# Side-chain recognition between a minibinder and a DUF1667 protein

The target is a DUF1667 domain-containing protein from Eubacteriales.

Target sequence: MEKKELICVGCPLGCVVNVELEEGVIKNISGYSCKRGVTYAQKEITNPARIVTSTIKVEGGEKPLVSVKTKQNVPKNSIFQCMDDIRNVVARAPITAGDVLIENVAETGVEVVATKDVGIDVGTST

Starting binder: SSALERAFELQDYDSMENLLNSVDQYLLLAPGLKVTEDDLREMIREHAKILEVPPEATQIVIDEMVKEFRKVMAQ

The predicted pose of the binder on its target:
């Protein structure tokens, strides 16, 4: 019998939820104050994954920044590392929406892609 | 701010945390660049759509983060 203690993030109260597992199967959930805590614990145990978005700097572009996102969900425990990896990227115009900027973000096997086109700044000299 | 606390109450905490971190990154990069308040509003709306943040929570983030943008750009 494995026991996990989770802090519910479904609301600002932050209730402590206790989960008992046997061979990866949830056997009991307790300690919650509302049904959100039960739902949160079930999701966190079974499928803790999210899309990550951020912003990066663009050199030589008509716009100086572009939004990016992970192409698929990444594990929730990798989100911070995803954002940290993205912080280190500077893209160069031209950018087309869907261009891959990171091939394997935070060792997740997931790509980070641009969400918008950014054309070359016509005022830029060679 | 109590407005941002209400926004967390309206939707998934992880989505809100990502949205706010994306805005923090934007605000970190913005000084010295030719970006406007409208550019920030558009970014927040775009990210909120991807993250499935409801319109009510999105508007709260816009209002609070535009205030922070003004402070950062005035320096």
């Amino acid at each position: 019998m494995e026991k996990k203690e989770l802090i519910c993030v479904g609301c600002p109260l932050g209730c402590v939820v206790n989960v008992e597992l046997e061979e990866g199967v949830i056997k009991n959930i307790s300690g919650y104050s509302c049904k959100r805590g039960v739902t949160y614990a079930q999701k966190e145990i079974t499928n803790p994954a999210r899309i990550v978005t951020s912003t990066i700097k663009v050199e030589g572009g008509e716009k100086p920044l572009v939004s990016v996102k992970t192409k698929q969900n990444v594990p929730k425990n990798s989100i911070f590392q995803c954002m940290d990896d993205i912080r280190n990227v500077v893209a160069r115009a031209p950018i087309t929406a869907g261009d891959v900027l990171i091939e394997n973000v935070a060792e997740t096997g997931v790509e980070v892609v641009a969400t918008k086109d950014v054309g070359i700044d016509v005022g830029t000299s060679t | 701010s109590s407005a941002l606390e209400r926004a967390f109450e309206l939707q998934d905490y992880d989505s809100m945390e990502n949205l706010l971190n994306s805005v923090d990154q934007y605000l970190l990069l913005a000084p010295g660049l030719k970006v406007t308040e409208d550019d920030l509003r558009e970014m927040i709306r775009e990210h909120a759509k991807i993250l499935e943040v409801p319109p009510e929570a999105t508007q709260i983030v816009i209002d609070e983060m535009v205030k922070e943008f003004r402070k950062v750009m005035a320096q």

All structures and outcomes here are computed predictions, and none has been tested by experiment.

## The margins of the interface

On the matter of alanine in place of the binder's Glu9, predicted binding is unaffected. The glutamate, in helix 1, only grazes target Arg36, and alanine makes no lasting contact, so little seems to be at stake. The starting design remains the running best.

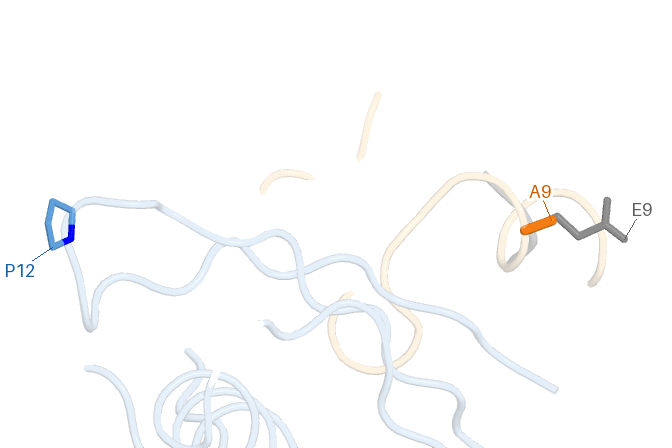
Alanine in place of Glu9 near target Pro12, with the old side chain gray, the new one orange and the target's residues blue. These views use one predicted model apiece and draw its polar contacts as dashes; the description keeps to bonds found in a majority of the models.

In this binder, valine in place of Tyr13, tyrosine in place of Leu28 and phenylalanine in place of Leu51 together boost predicted binding. Position 13 stays clear of the target, while Tyr28, further along helix 2, now reaches target Arg87. Phe51 in helix 3 rests on target Thr53, as leucine did. Elsewhere, binder Asp39 gains a salt bridge to target Lys63, while binder Asp12 loses one to target Arg50. No mutation can be credited alone, and all three pass into the running best.

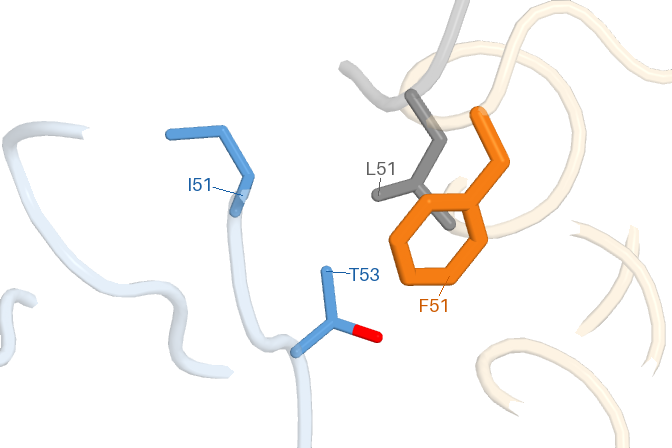
Phenylalanine in place of Leu51, with target Ile51 and Thr53.

Tryptophan in place of binder Tyr28 appears to have no effect on modelled binding. Either ring lies against target Arg87, so the larger one seems to add little. Tyrosine stays.

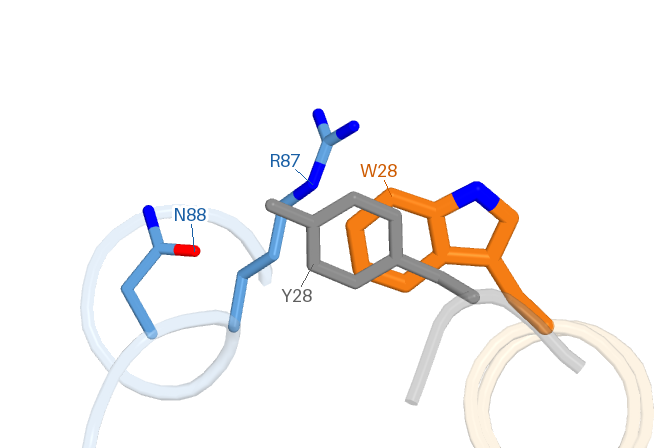
Tryptophan in place of Tyr28, with target Arg87 and Asn88.

## Helix 3 and the target's strands

Following the introduction of leucine in place of Lys34, glutamine in place of His47 and methionine in place of Ile50, predicted binding is sharply reduced. The mutant cannot be placed reliably on the target. In the running best, the loop residue Lys34 merely brushes target Pro64, and Ile50 touches target Thr53. His47 hydrogen-bonds to target Thr53 and Ser67, making it the likeliest loss, though the effects cannot be separated. None of the mutations is kept.

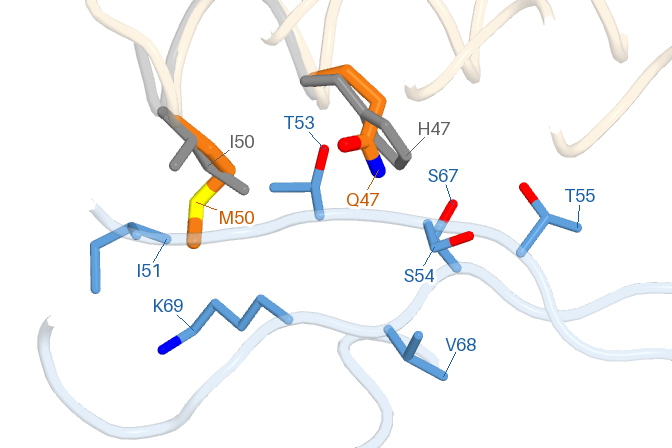
Glutamine in place of His47 and methionine in place of Ile50, laid onto the earlier design's pose, with target Thr53, Ser54, Ser67 and Lys69.

For tryptophan in place of binder Glu46, the predicted outcome is a large loss of affinity. Glutamate hydrogen-bonds to target Ser67 and Thr115. Tryptophan keeps the bond to Thr115 and leans on target Lys116, but gives up Ser67, and the binder's neighbouring His47 loses its bond to target Thr53. The bulky ring probably disturbs this polar network, and Glu46 stays.

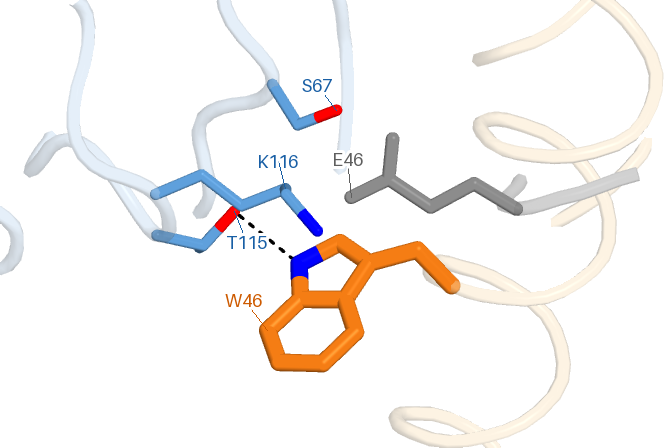
Tryptophan in place of Glu46, with target Ser67, Thr115 and Lys116.

## Along helix 2

Binding-wise, the mutant with glutamate in place of Asp14 is predicted to be unchanged. Both acids form salt bridges with target Arg50 and Lys76, and both sit near the like-charged target Glu44. Charge seems to matter more than length here, and the running best keeps aspartate.

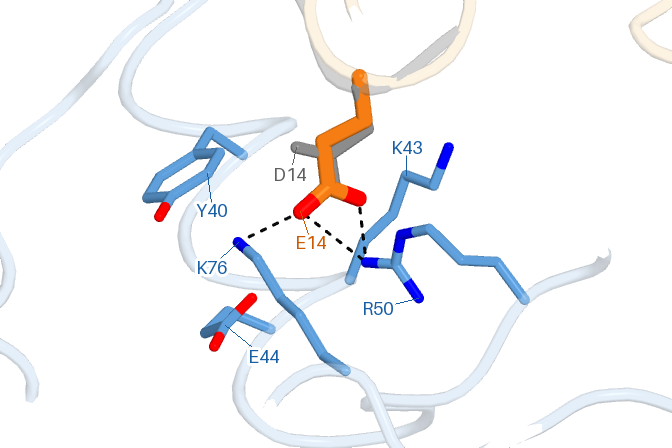
Glutamate in place of Asp14, with the old binder laid onto the new pose, beside target Glu44, Arg50 and Lys76.

On the matter of leucine in place of binder Asn18, predicted binding improves. In the running best, asparagine only skims target Arg50, Ile51 and Ile79. Leucine settles against Arg50 and Ile79, plausibly because a nonpolar side chain suits the isoleucine and the arginine's hydrocarbon stem. Binder Tyr28 also gains a hydrogen bond to target Asn88. This mutant becomes the running best.

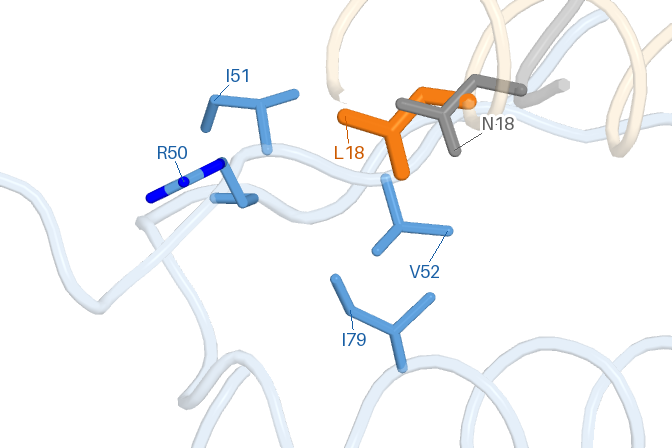
Leucine in place of Asn18, with target Arg50, Ile51, Val52 and Ile79.

In this binder, serine in place of Leu29 reduces predicted binding. Leucine covers target Thr55, Ile56 and Leu65, whereas the small, polar serine reaches only Leu65. Binder Gln25 also loses its hydrogen bonds to the backbone of target Thr55 and Arg87, suggesting that the leucine helps seat this stretch of helix. Leu29 is retained.

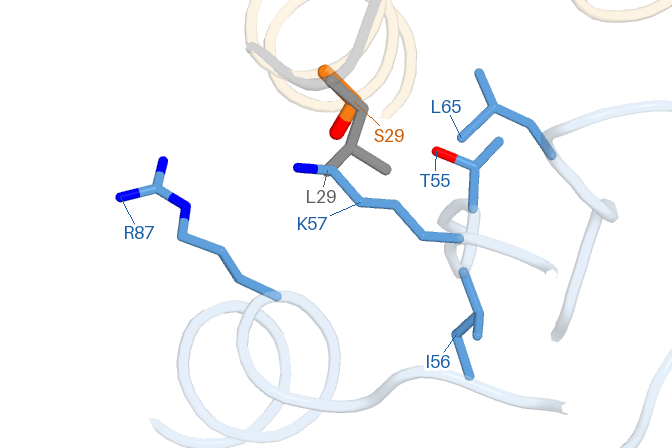
Serine in place of Leu29, with target Thr55, Ile56 and Leu65.

## The surface around target Thr53 and Thr55

Leucine in place of binder His47 appears to impair modelled binding severely. No dependable arrangement of the complex emerges. Histidine fits against target Thr53, Ser54 and Ser67 and bonds to Thr53 and Ser67, while leucine offers no side-chain donor or acceptor. This single mutation suggests that the site needs a polar partner, and His47 stays.

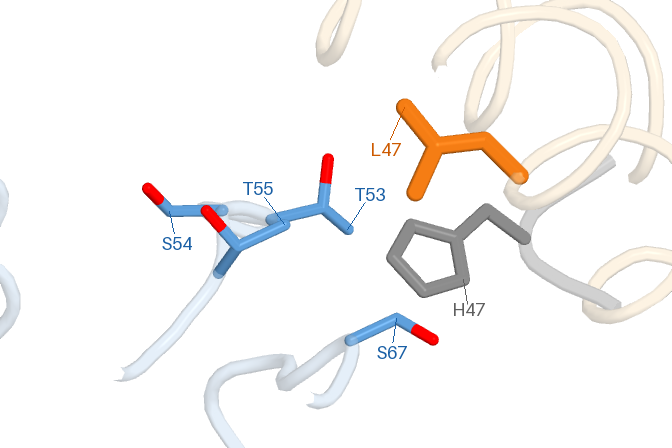
Leucine in place of His47, with target Thr53, Ser54, Thr55 and Ser67.

With aspartate in place of binder Leu29, predicted binding to the target is reduced. Aspartate forms a salt bridge with target Lys57 but abandons Thr55, Ile56 and Leu65, and binder Gln25 again loses its bonds to the target's backbone. As with serine, the likely cost is lost nonpolar contact, which the ion pair does not repay. The running best is unchanged.

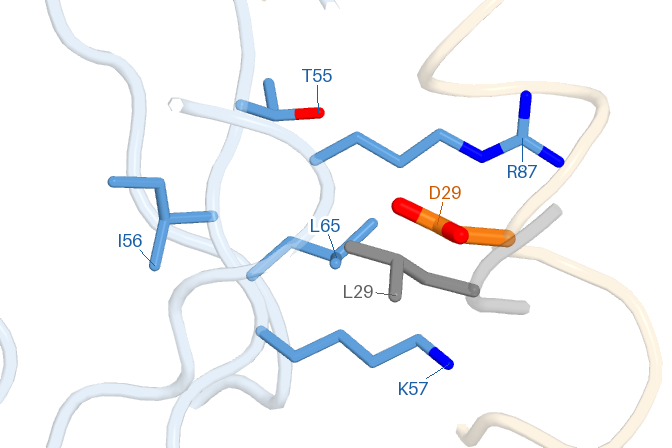
Aspartate in place of Leu29, with target Thr55, Ile56, Lys57 and Leu65.

For valine in place of Leu18, glutamate in place of Asp24 and arginine in place of Gln25, the predicted outcome is a steep loss of affinity. Val18 trades target Arg50 and Ile79 for Val52, Thr53 and Met83, and position 24 loses its faint contact with target Arg87. Arg25 keeps glutamine's bond to the backbone of Arg87 but not to that of target Thr55, and it brings like charges together. Binder Tyr28 also parts from target Arg87 and Asn88. Any of these changes could contribute, and the mutant is set aside.

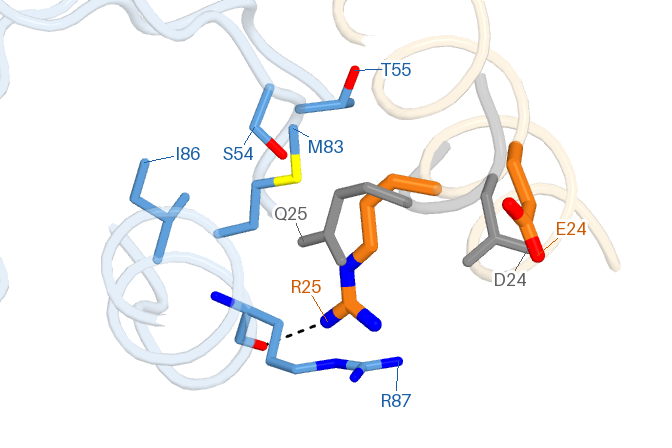
Arginine in place of Gln25 and glutamate in place of Asp24, with target Thr55, Met83 and Arg87.

Binding-wise, the mutant with leucine in place of Phe51 is expected to match the running best. Both side chains rest on target Thr53. This reversion suggests that the ring was not the main source of the earlier three-mutation gain, although Phe51 is carried forward.

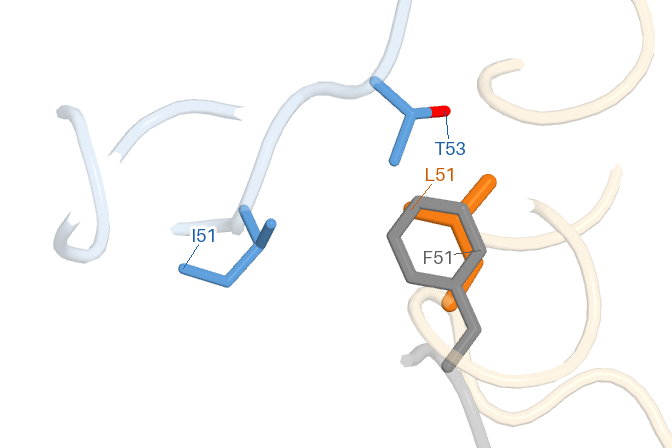
Leucine in place of Phe51, with target Ile51 and Thr53.

On the matter of glutamine in place of Lys34, glutamate in place of His47 and tyrosine in place of Phe51, predicted binding suffers greatly. The binder's position becomes too uncertain to assign contacts. Lys34 had little contact with target Pro64, and Phe51 lay on target Thr53. Losing histidine's bonds to target Thr53 and Ser67 would fit the other His47 mutants, but the accompanying mutations may share the blame. None is adopted.

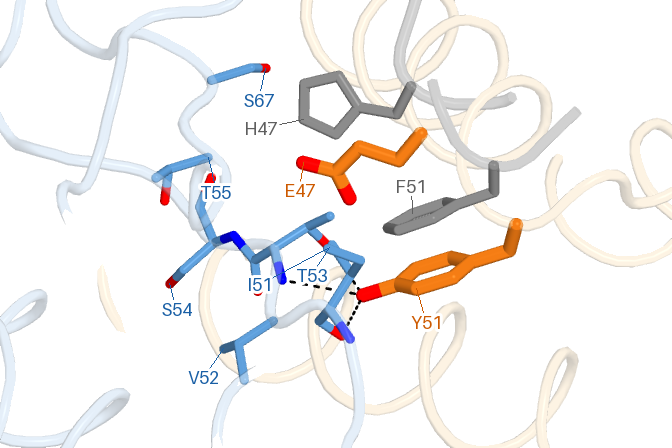
Glutamate in place of His47 and tyrosine in place of Phe51, with target Ile51, Thr53, Ser54 and Ser67.

In this binder, glutamine in place of Ser22 greatly reduces predicted binding. Serine, in helix 2, hydrogen-bonds to target Thr53. Glutamine keeps that partner and adds bonds to target Thr55 and the backbone of Ser54. However, binder Gln25 loses its bond to the backbone of target Arg87, and binder Tyr28 leaves Arg87 and Asn88. The longer side chain may shift the helix, costing more than it gains locally. Ser22 stays.

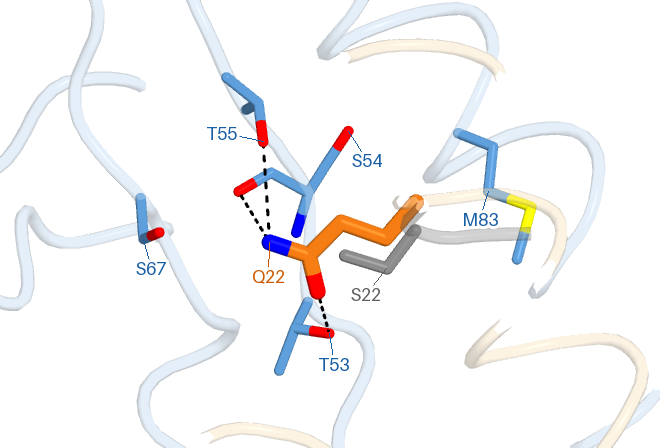
Glutamine in place of Ser22, with target Thr53, Ser54 and Thr55.

Histidine in place of binder Tyr26 appears to impair modelled binding badly. The mutant finds no well-defined seat on the target. Tyrosine, also in helix 2, lies across target Thr55 and Leu65, and a smaller, more polar ring probably covers that patch poorly. Tyr26 is kept.

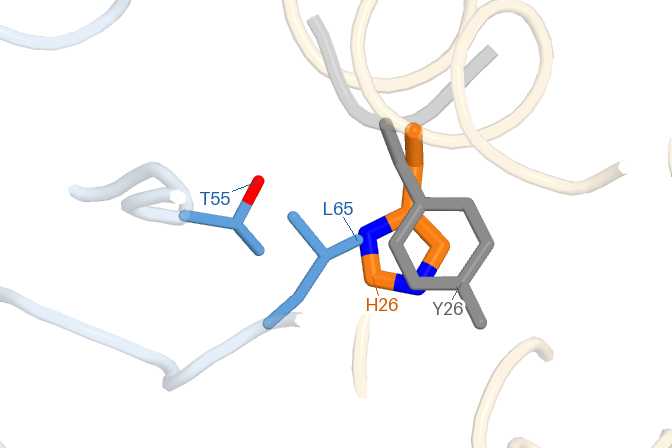
Histidine in place of Tyr26, with target Thr55 and Leu65.

## The loop beyond helix 3

With asparagine in place of binder Pro54, predicted binding to the target is enhanced. Neither residue makes lasting contact with the target, and although binder Asn21 now meets target Met83, the contacts do not clearly explain the gain. This mutant becomes the running best.

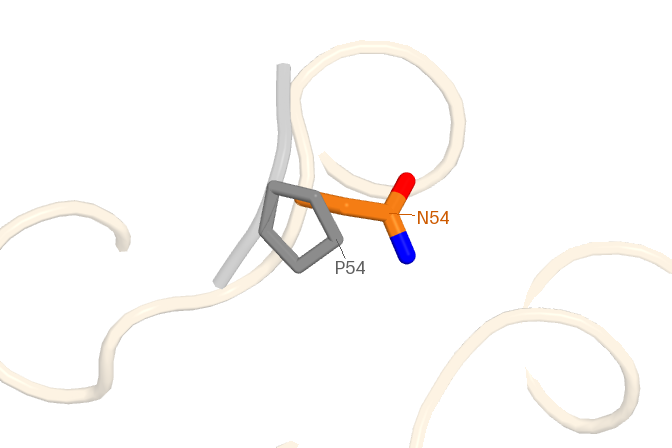
Asparagine in place of Pro54, with no target residue close enough to be drawn.

## What the target asks of a binder

The best design overall carries Val13, Leu18, Tyr28, Phe51 and Asn54. Its modelled interface is confident, and it is predicted to bind far better than the starting design.

Final binder: SSALERAFELQDVDSMELLLNSVDQYLYLAPGLKVTEDDLREMIREHAKIFEVNPEATQIVIDEMVKEFRKVMAQ

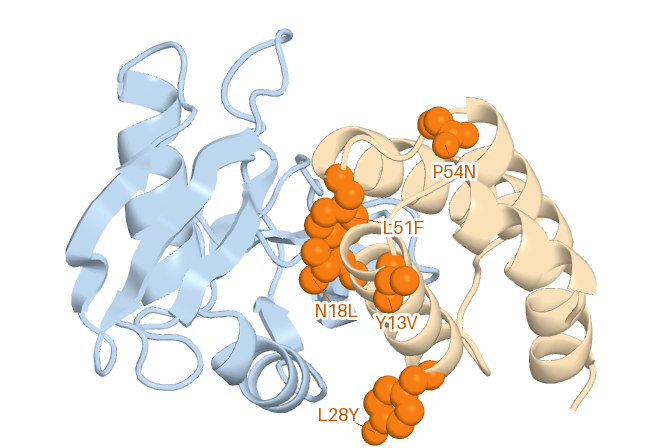
The final complex, with the target pale blue, the binder pale orange and the side chains that differ from the start as orange spheres.

The predictions favor a polar core facing target Thr53, Ser67 and Thr115, supplied by the binder's small Ser22, His47 and Glu46. Beside it, they favor the binder's Tyr26 and Leu29 over target Thr55 and Leu65, Leu18 against target Ile79, and Gln25 bonding to the target's backbone. There is more latitude at the binder's edges, where either acid serves at 14, tyrosine or tryptophan at 28, and leucine or phenylalanine at 51.

The predictions weigh against replacing His47, adding bulk at 22 or 46, putting histidine at 26 and placing a small polar or acidic residue at 29. A new hydrogen bond or salt bridge is not expected to help if it comes at the cost of neighbouring contacts.